A tyrosine stands out from a helical face of the Pseudomonadota toxin RelE4, with charged residues on one side and a largely nonpolar patch on the other. A 72-residue minibinder is modeled across this face.

Target sequence: MLPVKWTDDSRTALYTLIGFIAEQNPFAAESLLHRIQDSTLPATEHPYIFRPGRVPGTREIVAHPNYIVVYRVLLDCIEVLDVLHARQEYP

Starting binder sequence: GREARMRDLRRRIKGTKATIQRKKDGFNRARAAGANGAAEPLTDAAKDAHFALQDPLVKELISLVIQLSYLQ

The two are predicted to dock like this:
Amino acid sequence: MLPVKWTDDSRTALYTLIGFIAEQNPFAAESLLHRIQDSTLPATEHPYIFRPGRVPGTREIVAHPNYIVVYRVLLDCIEVLDVLHARQEYP
Amino acid sequence: GREARMRDLRRRIKGTKATIQRKKDGFNRARAAGANGAAEPLTDAAKDAHFALQDPLVKELISLVIQLSYLQ
């Protein structure tokens, strides 16, 4: 079982997103925060369960129809790289 | 009264938003300074402390907006 680790950029992205949504829809913000955090848990047991990401070596979790979590599998952890709006262009 | 409570909640929401932004800007400046060699890179402990402060601030913002919506 690999632990989940969030990069500085991904933690910043998460709280920036939630803070922005909280101003407009606080119930959605509260629900989304928990949903995004919980969405990574299946990868701890099944690192490659989610679809490949747009960047080689990454995977995408559709945590919500509008939000994607991007991660990669390292030897010692599941590393969350970003939280994006589903229509947001990336890399 | 209700109107006084609403004015108080709006004031607290504005203050909480400003605090969240100020802490985020300070964190980003500190990271940039470490990355370009102007200062020592932030330790993992300092990074964890920053996000340990951000989490309750964002949750407080959510709570305040919910309280205001209840009065409107």

The tyrosine is target Y15, and F51, D55 and V58 of binder helix 2 gather around it. That helix extends from target D8 and R11 to target P26 and F27, while binder helix 1 adds salt bridges to target D8, D9 and E23. All structures here are computed, and their effects on binding are predictions that no experiment has tested. Each mutant is compared with the parent sequence, the best design up to that point.

## Mutant 1: V58S and I66F

Binder V58 rests against target Y15 and I18, and binder I66 against target P26 and F27. The pair of substitutions is disfavored by the calculation. No reliable complex emerges. Lost nonpolar contact at 58 or added bulk at 66 could be responsible.

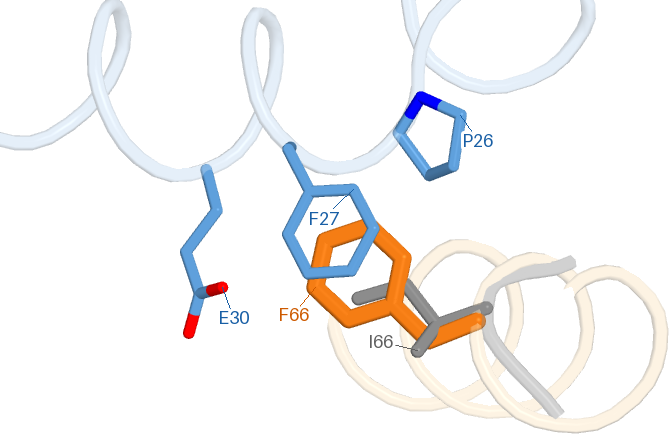
I66F is overlaid on the parent pose near target P26, F27 and E30, with the old side chain gray, the new one orange and target residues blue. Only one of the repeated predictions is pictured each time, with dashes for its possible hydrogen bonds; the text follows the consensus of the predictions, so the two can differ.

## Mutant 2: V65S

Binder V65 touches the ring of target P26. With serine the ranking is essentially unchanged, and the parent sequence stays. The mutant's placement is uncertain, so contacts cannot explain the tie.

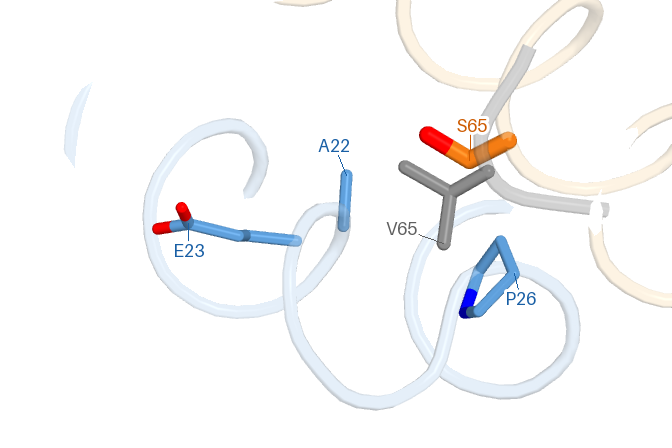
V65S is shown with target A22, E23 and P26.

## Mutant 3: V58K

Lysine replaces the binder valine that lies against target Y15 and I18. The mutant is predicted to bind worse. Its pose is unresolved, but a long, charged side chain plausibly suits this nonpolar spot less well than a compact valine.

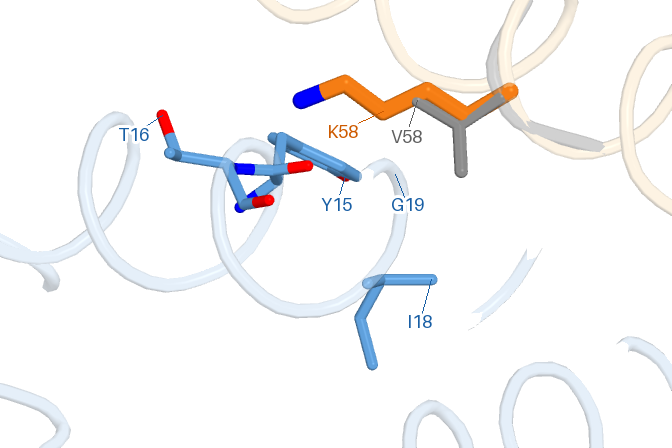
V58K is overlaid on the parent pose beside target Y15, T16, I18 and G19.

## Mutant 4: D55E

Binder D55 leans on target Y15 and hydrogen-bonds to it. Glutamate ranks higher, and D55E enters the parent sequence. E55 keeps both interactions and gains no new partner. Its extra methylene may allow a more relaxed geometry, though the contacts alone do not explain the gain.

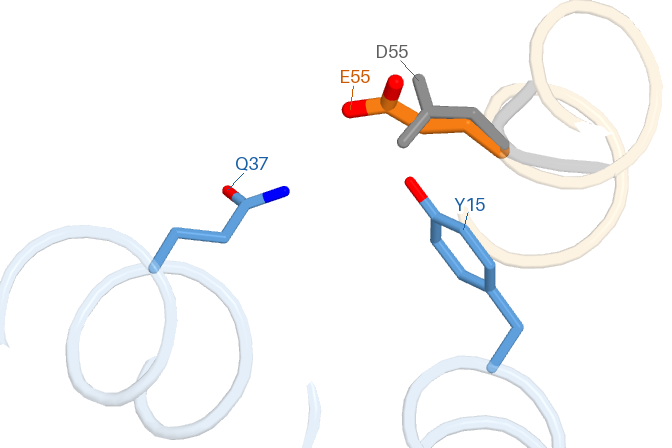
D55E is shown with target Y15 and Q37.

## Mutant 5: L61I

Binder L61 sits against target A22. The calculation has no real preference between the isomers, so leucine stays. I61 only grazes A22, suggesting that this contact can loosen at little cost.

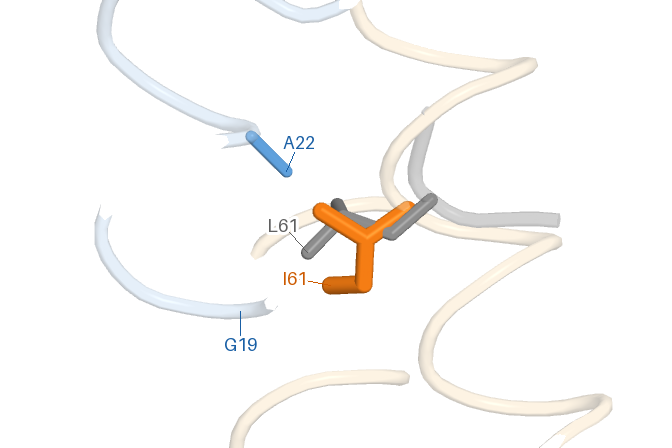
L61I appears beside target G19 and A22.

## Mutant 6: I66W

Tryptophan replaces binder I66, which meets target P26 and F27. This mutant underperforms in silico and cannot be placed reliably. Together with the earlier pair containing I66F, it hints that a large, rigid ring fits poorly here.

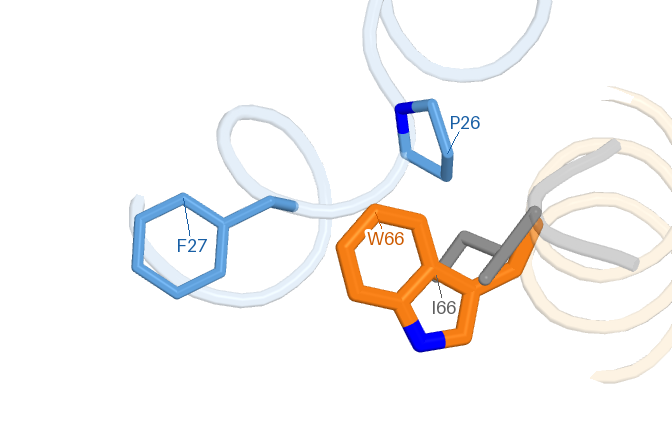
I66W is shown with target P26 and F27.

## Mutant 7: K47L and F51W

Binder K47 forms a salt bridge with target D8, while binder F51 nestles among target D8, R11 and Y15. The double mutant ranks far lower. There is no dependable structure to inspect. Leucine cannot form the salt bridge and tryptophan may crowd the site, but their effects are not separable here.

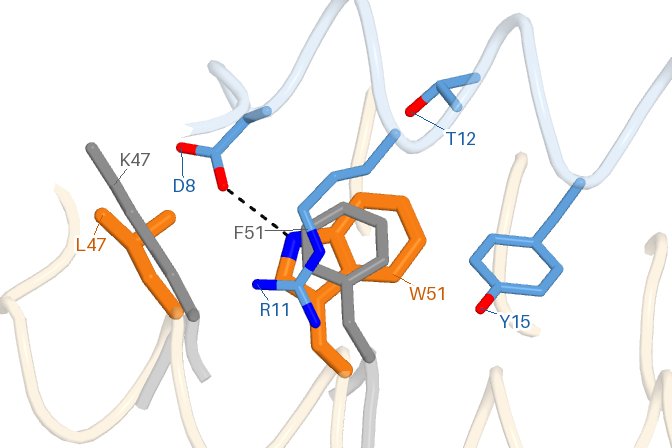
F51W and K47L appear with target D8, R11, T12 and Y15.

## Mutant 8: F51R

Arginine alone replaces the binder ring that contacts target D8, R11 and Y15. The calculation strongly disfavors it. No clear binding mode results, perhaps because the substitution removes a nonpolar surface and puts positive charge beside target R11.

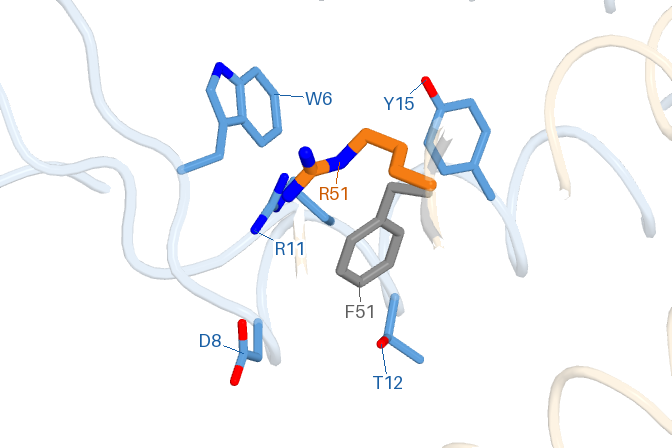
F51R is overlaid on the parent pose among target W6, D8, R11, T12 and Y15.

## Mutant 9: F51Q

Binder F51, between target D8, R11 and Y15, now becomes a neutral amide. Predicted binding is much worse, and the pose is uncertain. Since glutamine has no charge, loss of the ring is a likelier common cause than repulsion alone.

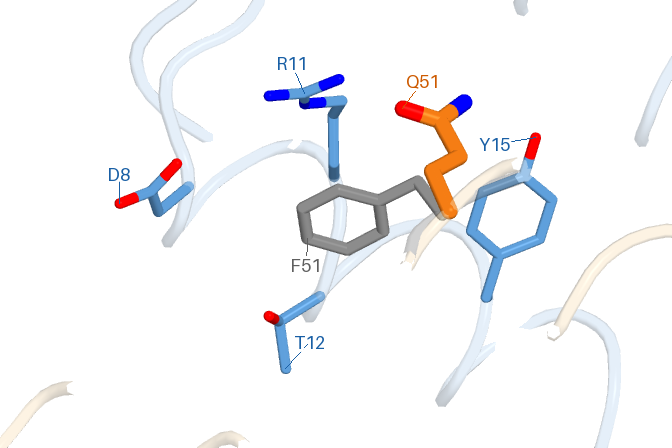
F51Q is overlaid on the parent pose near target D8, R11, T12 and Y15.

## Mutant 10: K47Y

Binder K47 lies along target D8 and pairs with its carboxylate. Tyrosine underperforms in silico by a wide margin. Although the model settles on no trustworthy complex, this single substitution suggests that the charge pair matters and that a ring cannot stand in for it.

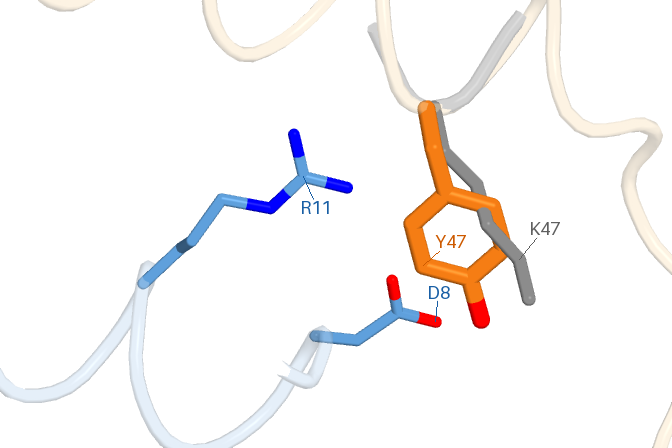
K47Y is overlaid on the parent pose next to target D8 and R11.

## Mutant 11: F51E

Glutamate takes the place of binder F51 against target D8, R11 and Y15. It ranks far below the parent sequence, with no well-defined pose. An acid could in principle pair with target R11, but it would also lie near target D8 and probably cannot replace the ring's packing.

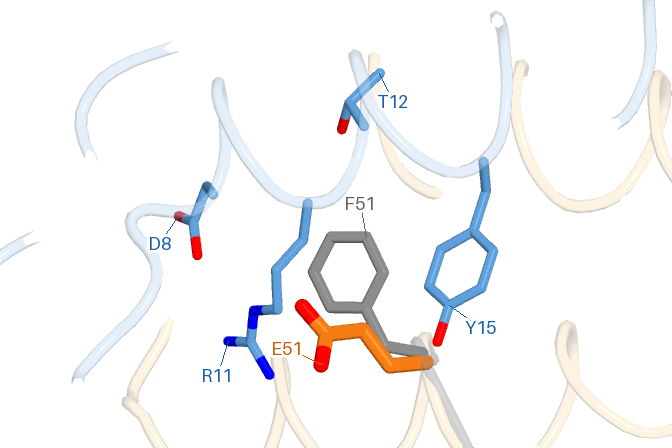
F51E is overlaid on the parent pose with target D8, R11, T12 and Y15.

## Mutant 12: V65N

Asparagine replaces binder V65, whose partner is target P26. The substitution is strongly favored by the calculation and joins D55E in the parent sequence. N65 touches target A22 as well as P26. Elsewhere, binder F51 gains target T12 and binder L61 gains target G19, while binder E55 loses its hydrogen bond to target Y15.

Serine brings no predicted gain at this position, so polarity alone is an unlikely explanation. Asparagine's reach and shape may seat the helix more closely.

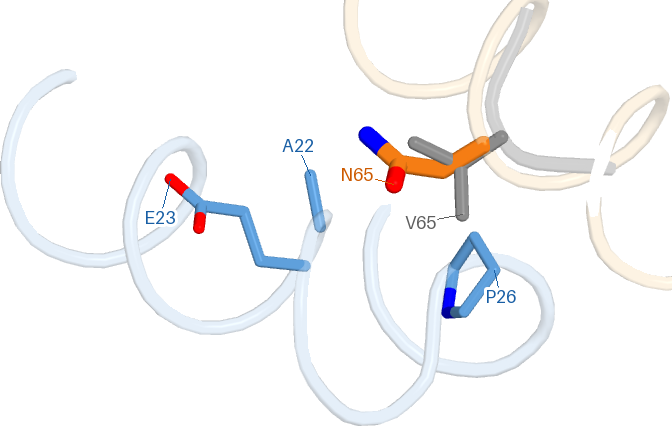
V65N is shown with target A22, E23 and P26.

## Mutant 13: I62M

Binder I62 fits among target P26, A29 and E30. With methionine, the binder is predicted to bind much worse. Its new contacts cannot be assigned, but the spot may need isoleucine's compact, branched shape as well as its hydrophobicity.

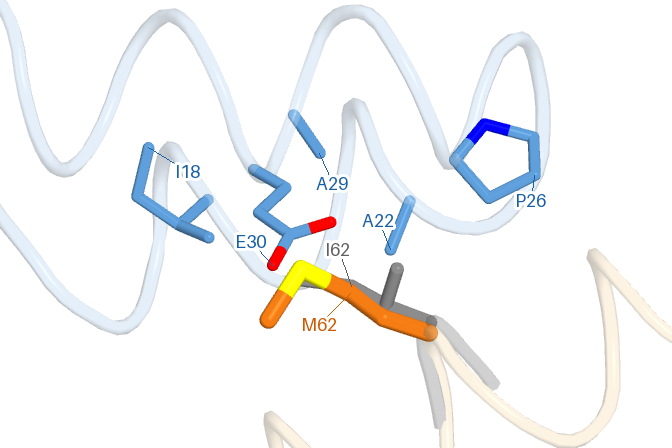
I62M appears among target I18, A22, P26, A29 and E30.

## Mutant 14: Y70E

In the current parent sequence, binder Y70 lies against target F27. Glutamate ranks about level and is not kept. E70 makes only glancing contact with that ring, so the aromatic pairing appears to contribute little.

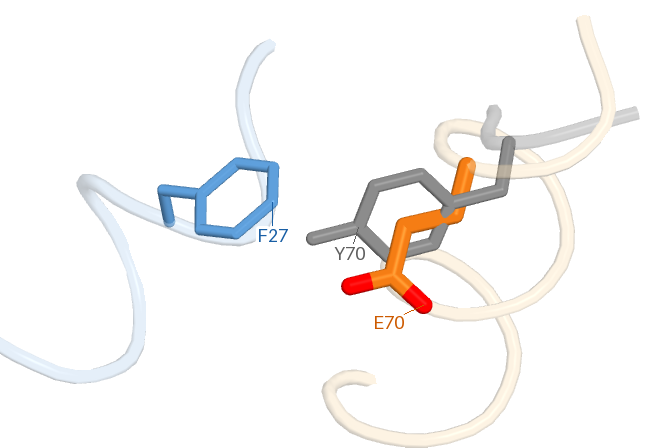
Y70E is shown beside target F27.

## Mutant 15: I66M

Methionine replaces binder I66 over target P26 and F27. The two perform alike in silico, leaving the parent sequence unchanged. M66 keeps both contacts and also reaches target E30. A flexible chain seems to be tolerated where tryptophan is not, though the added contact brings no clear benefit.

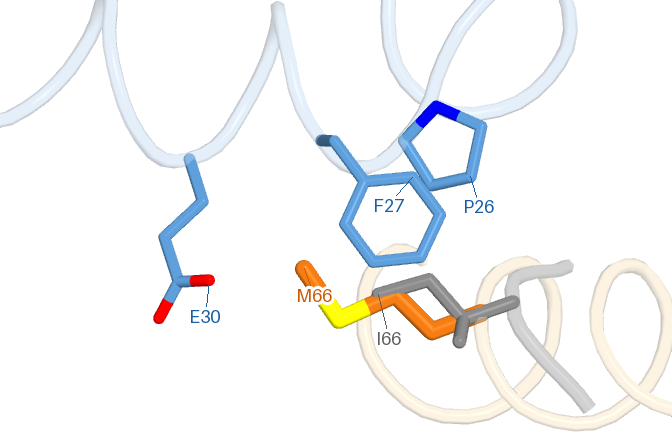
I66M appears with target P26, F27 and E30.

## Mutant 16: K24S and R31H

On binder helix 1, K24 hydrogen-bonds to target T16, and R31 touches target D8 while forming a salt bridge with target D9. The pair ranks much lower. S24 has no persistent partner, and H31 merely brushes D8, without the salt bridge. Binder F27 also loses target D8, and binder I62 loses target P26. The long basic side chains may help hold the binder in place, but neither substitution can be blamed individually.

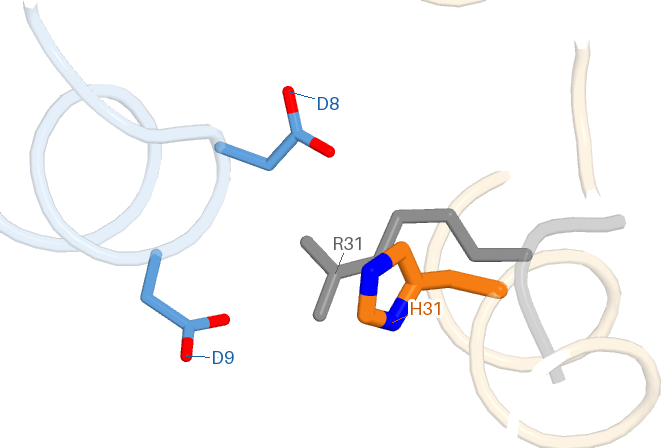
R31H is shown with target D8 and D9.

## Mutant 17: K47N and Y70A

Binder K47 pairs with target D8, and binder Y70 meets target F27 at the opposite end of the interface. This combination is heavily disfavored by the calculation and yields no credible pose. Given the results for K47Y and Y70E, the lost salt bridge is the likelier cause, although this mutant does not isolate it.

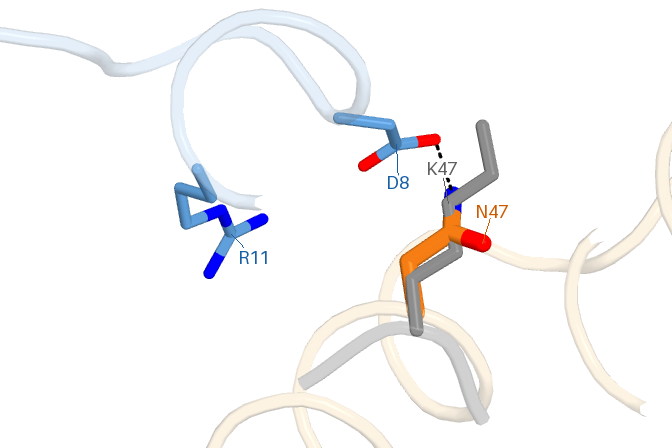
K47N appears beside target D8 and R11.

## Mutant 18: F51D

Aspartate replaces binder F51, which now contacts target D8, R11, T12 and Y15. The mutant underperforms badly in silico. Its placement is unresolved, but as with arginine, glutamine and glutamate, a polar group presumably cannot supply the broad nonpolar face of the ring.

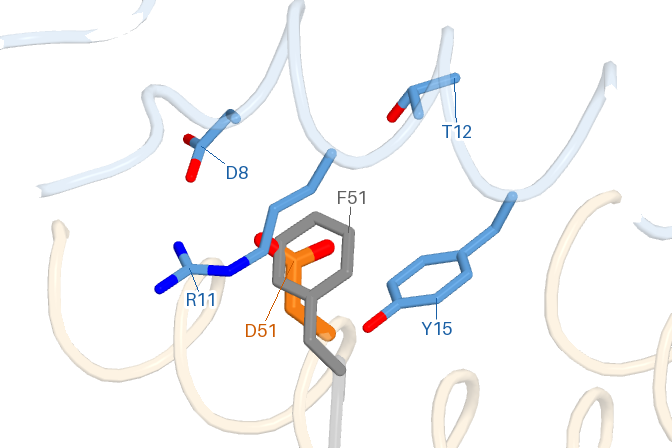
F51D is shown among target D8, R11, T12 and Y15.

## Mutant 19: P56R and I66K

Binder P56 has no lasting contact with the target, while binder I66 touches target P26 and F27. The mutant is predicted to bind much better, and both substitutions are kept. K66 retains those contacts, lies along target E30 and forms a salt bridge with it. R56 still has no regular partner, but nearby, binder Q54 meets target Y15 and binder E55 hydrogen-bonds to target Y15 and Q37.

Lysine may add a useful charge to the reach that methionine also offers, and removing proline may let helix 2 adopt a more regular shape. Either substitution, or both, could account for the gain.

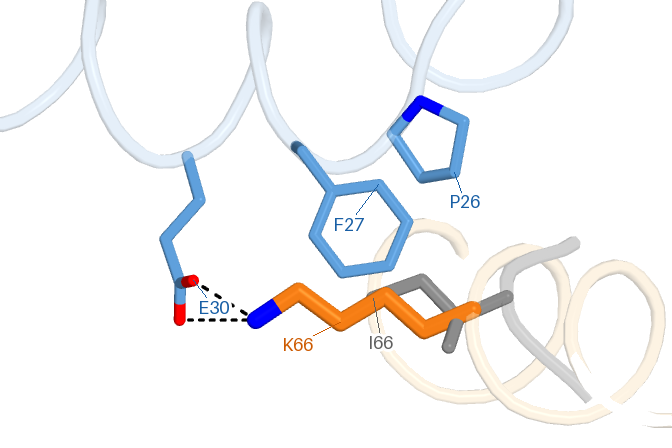
I66K is shown with target P26, F27 and E30.

## What the predictions favor

The best design is mutant 19, which carries D55E, P56R, V65N and I66K. It ranks far higher than the starting binder, and its interface is modeled with confidence.

Final binder sequence: GREARMRDLRRRIKGTKATIQRKKDGFNRARAAGANGAAEPLTDAAKDAHFALQERLVKELISLNKQLSYLQ

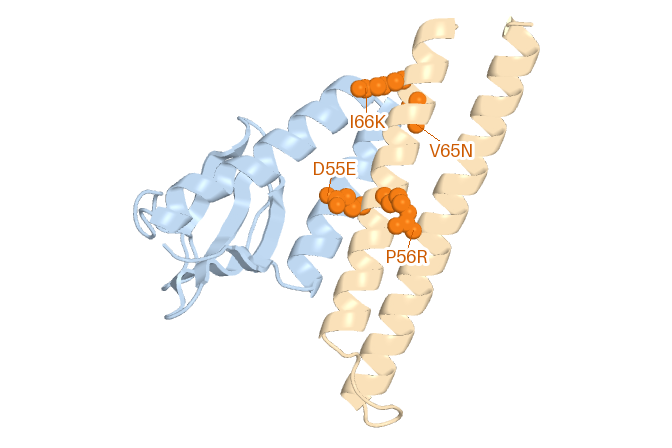
The final complex is shown with the target pale blue, the binder pale orange and the side chains that differ from the start as orange spheres.

Against RelE4, the predictions favor a helix with closely fitted nonpolar residues in the middle and complementary charges toward the ends. The center calls for phenylalanine at binder 51 beside target Y15, a compact nonpolar residue such as valine at 58 against target I18, and isoleucine at 62 among target P26, A29 and E30. Glutamate is preferred over aspartate at binder 55, and asparagine over valine at 65.

At one end, the calculation favors binder K47 opposite target D8, along with binder K24 and R31, tested only together, opposite target T16 and D9. At the other, it favors lysine at binder 66 near target E30, tested only alongside the replacement of proline 56 by arginine. Binder positions 61 and 70 appear more forgiving.

The substitutions to avoid, by these predictions, are polar or charged residues at binder 51, loss of the lysine at 47, lysine at 58, methionine at 62, a bulky aromatic at 66, and shortening the side chains at 24 and 31 together.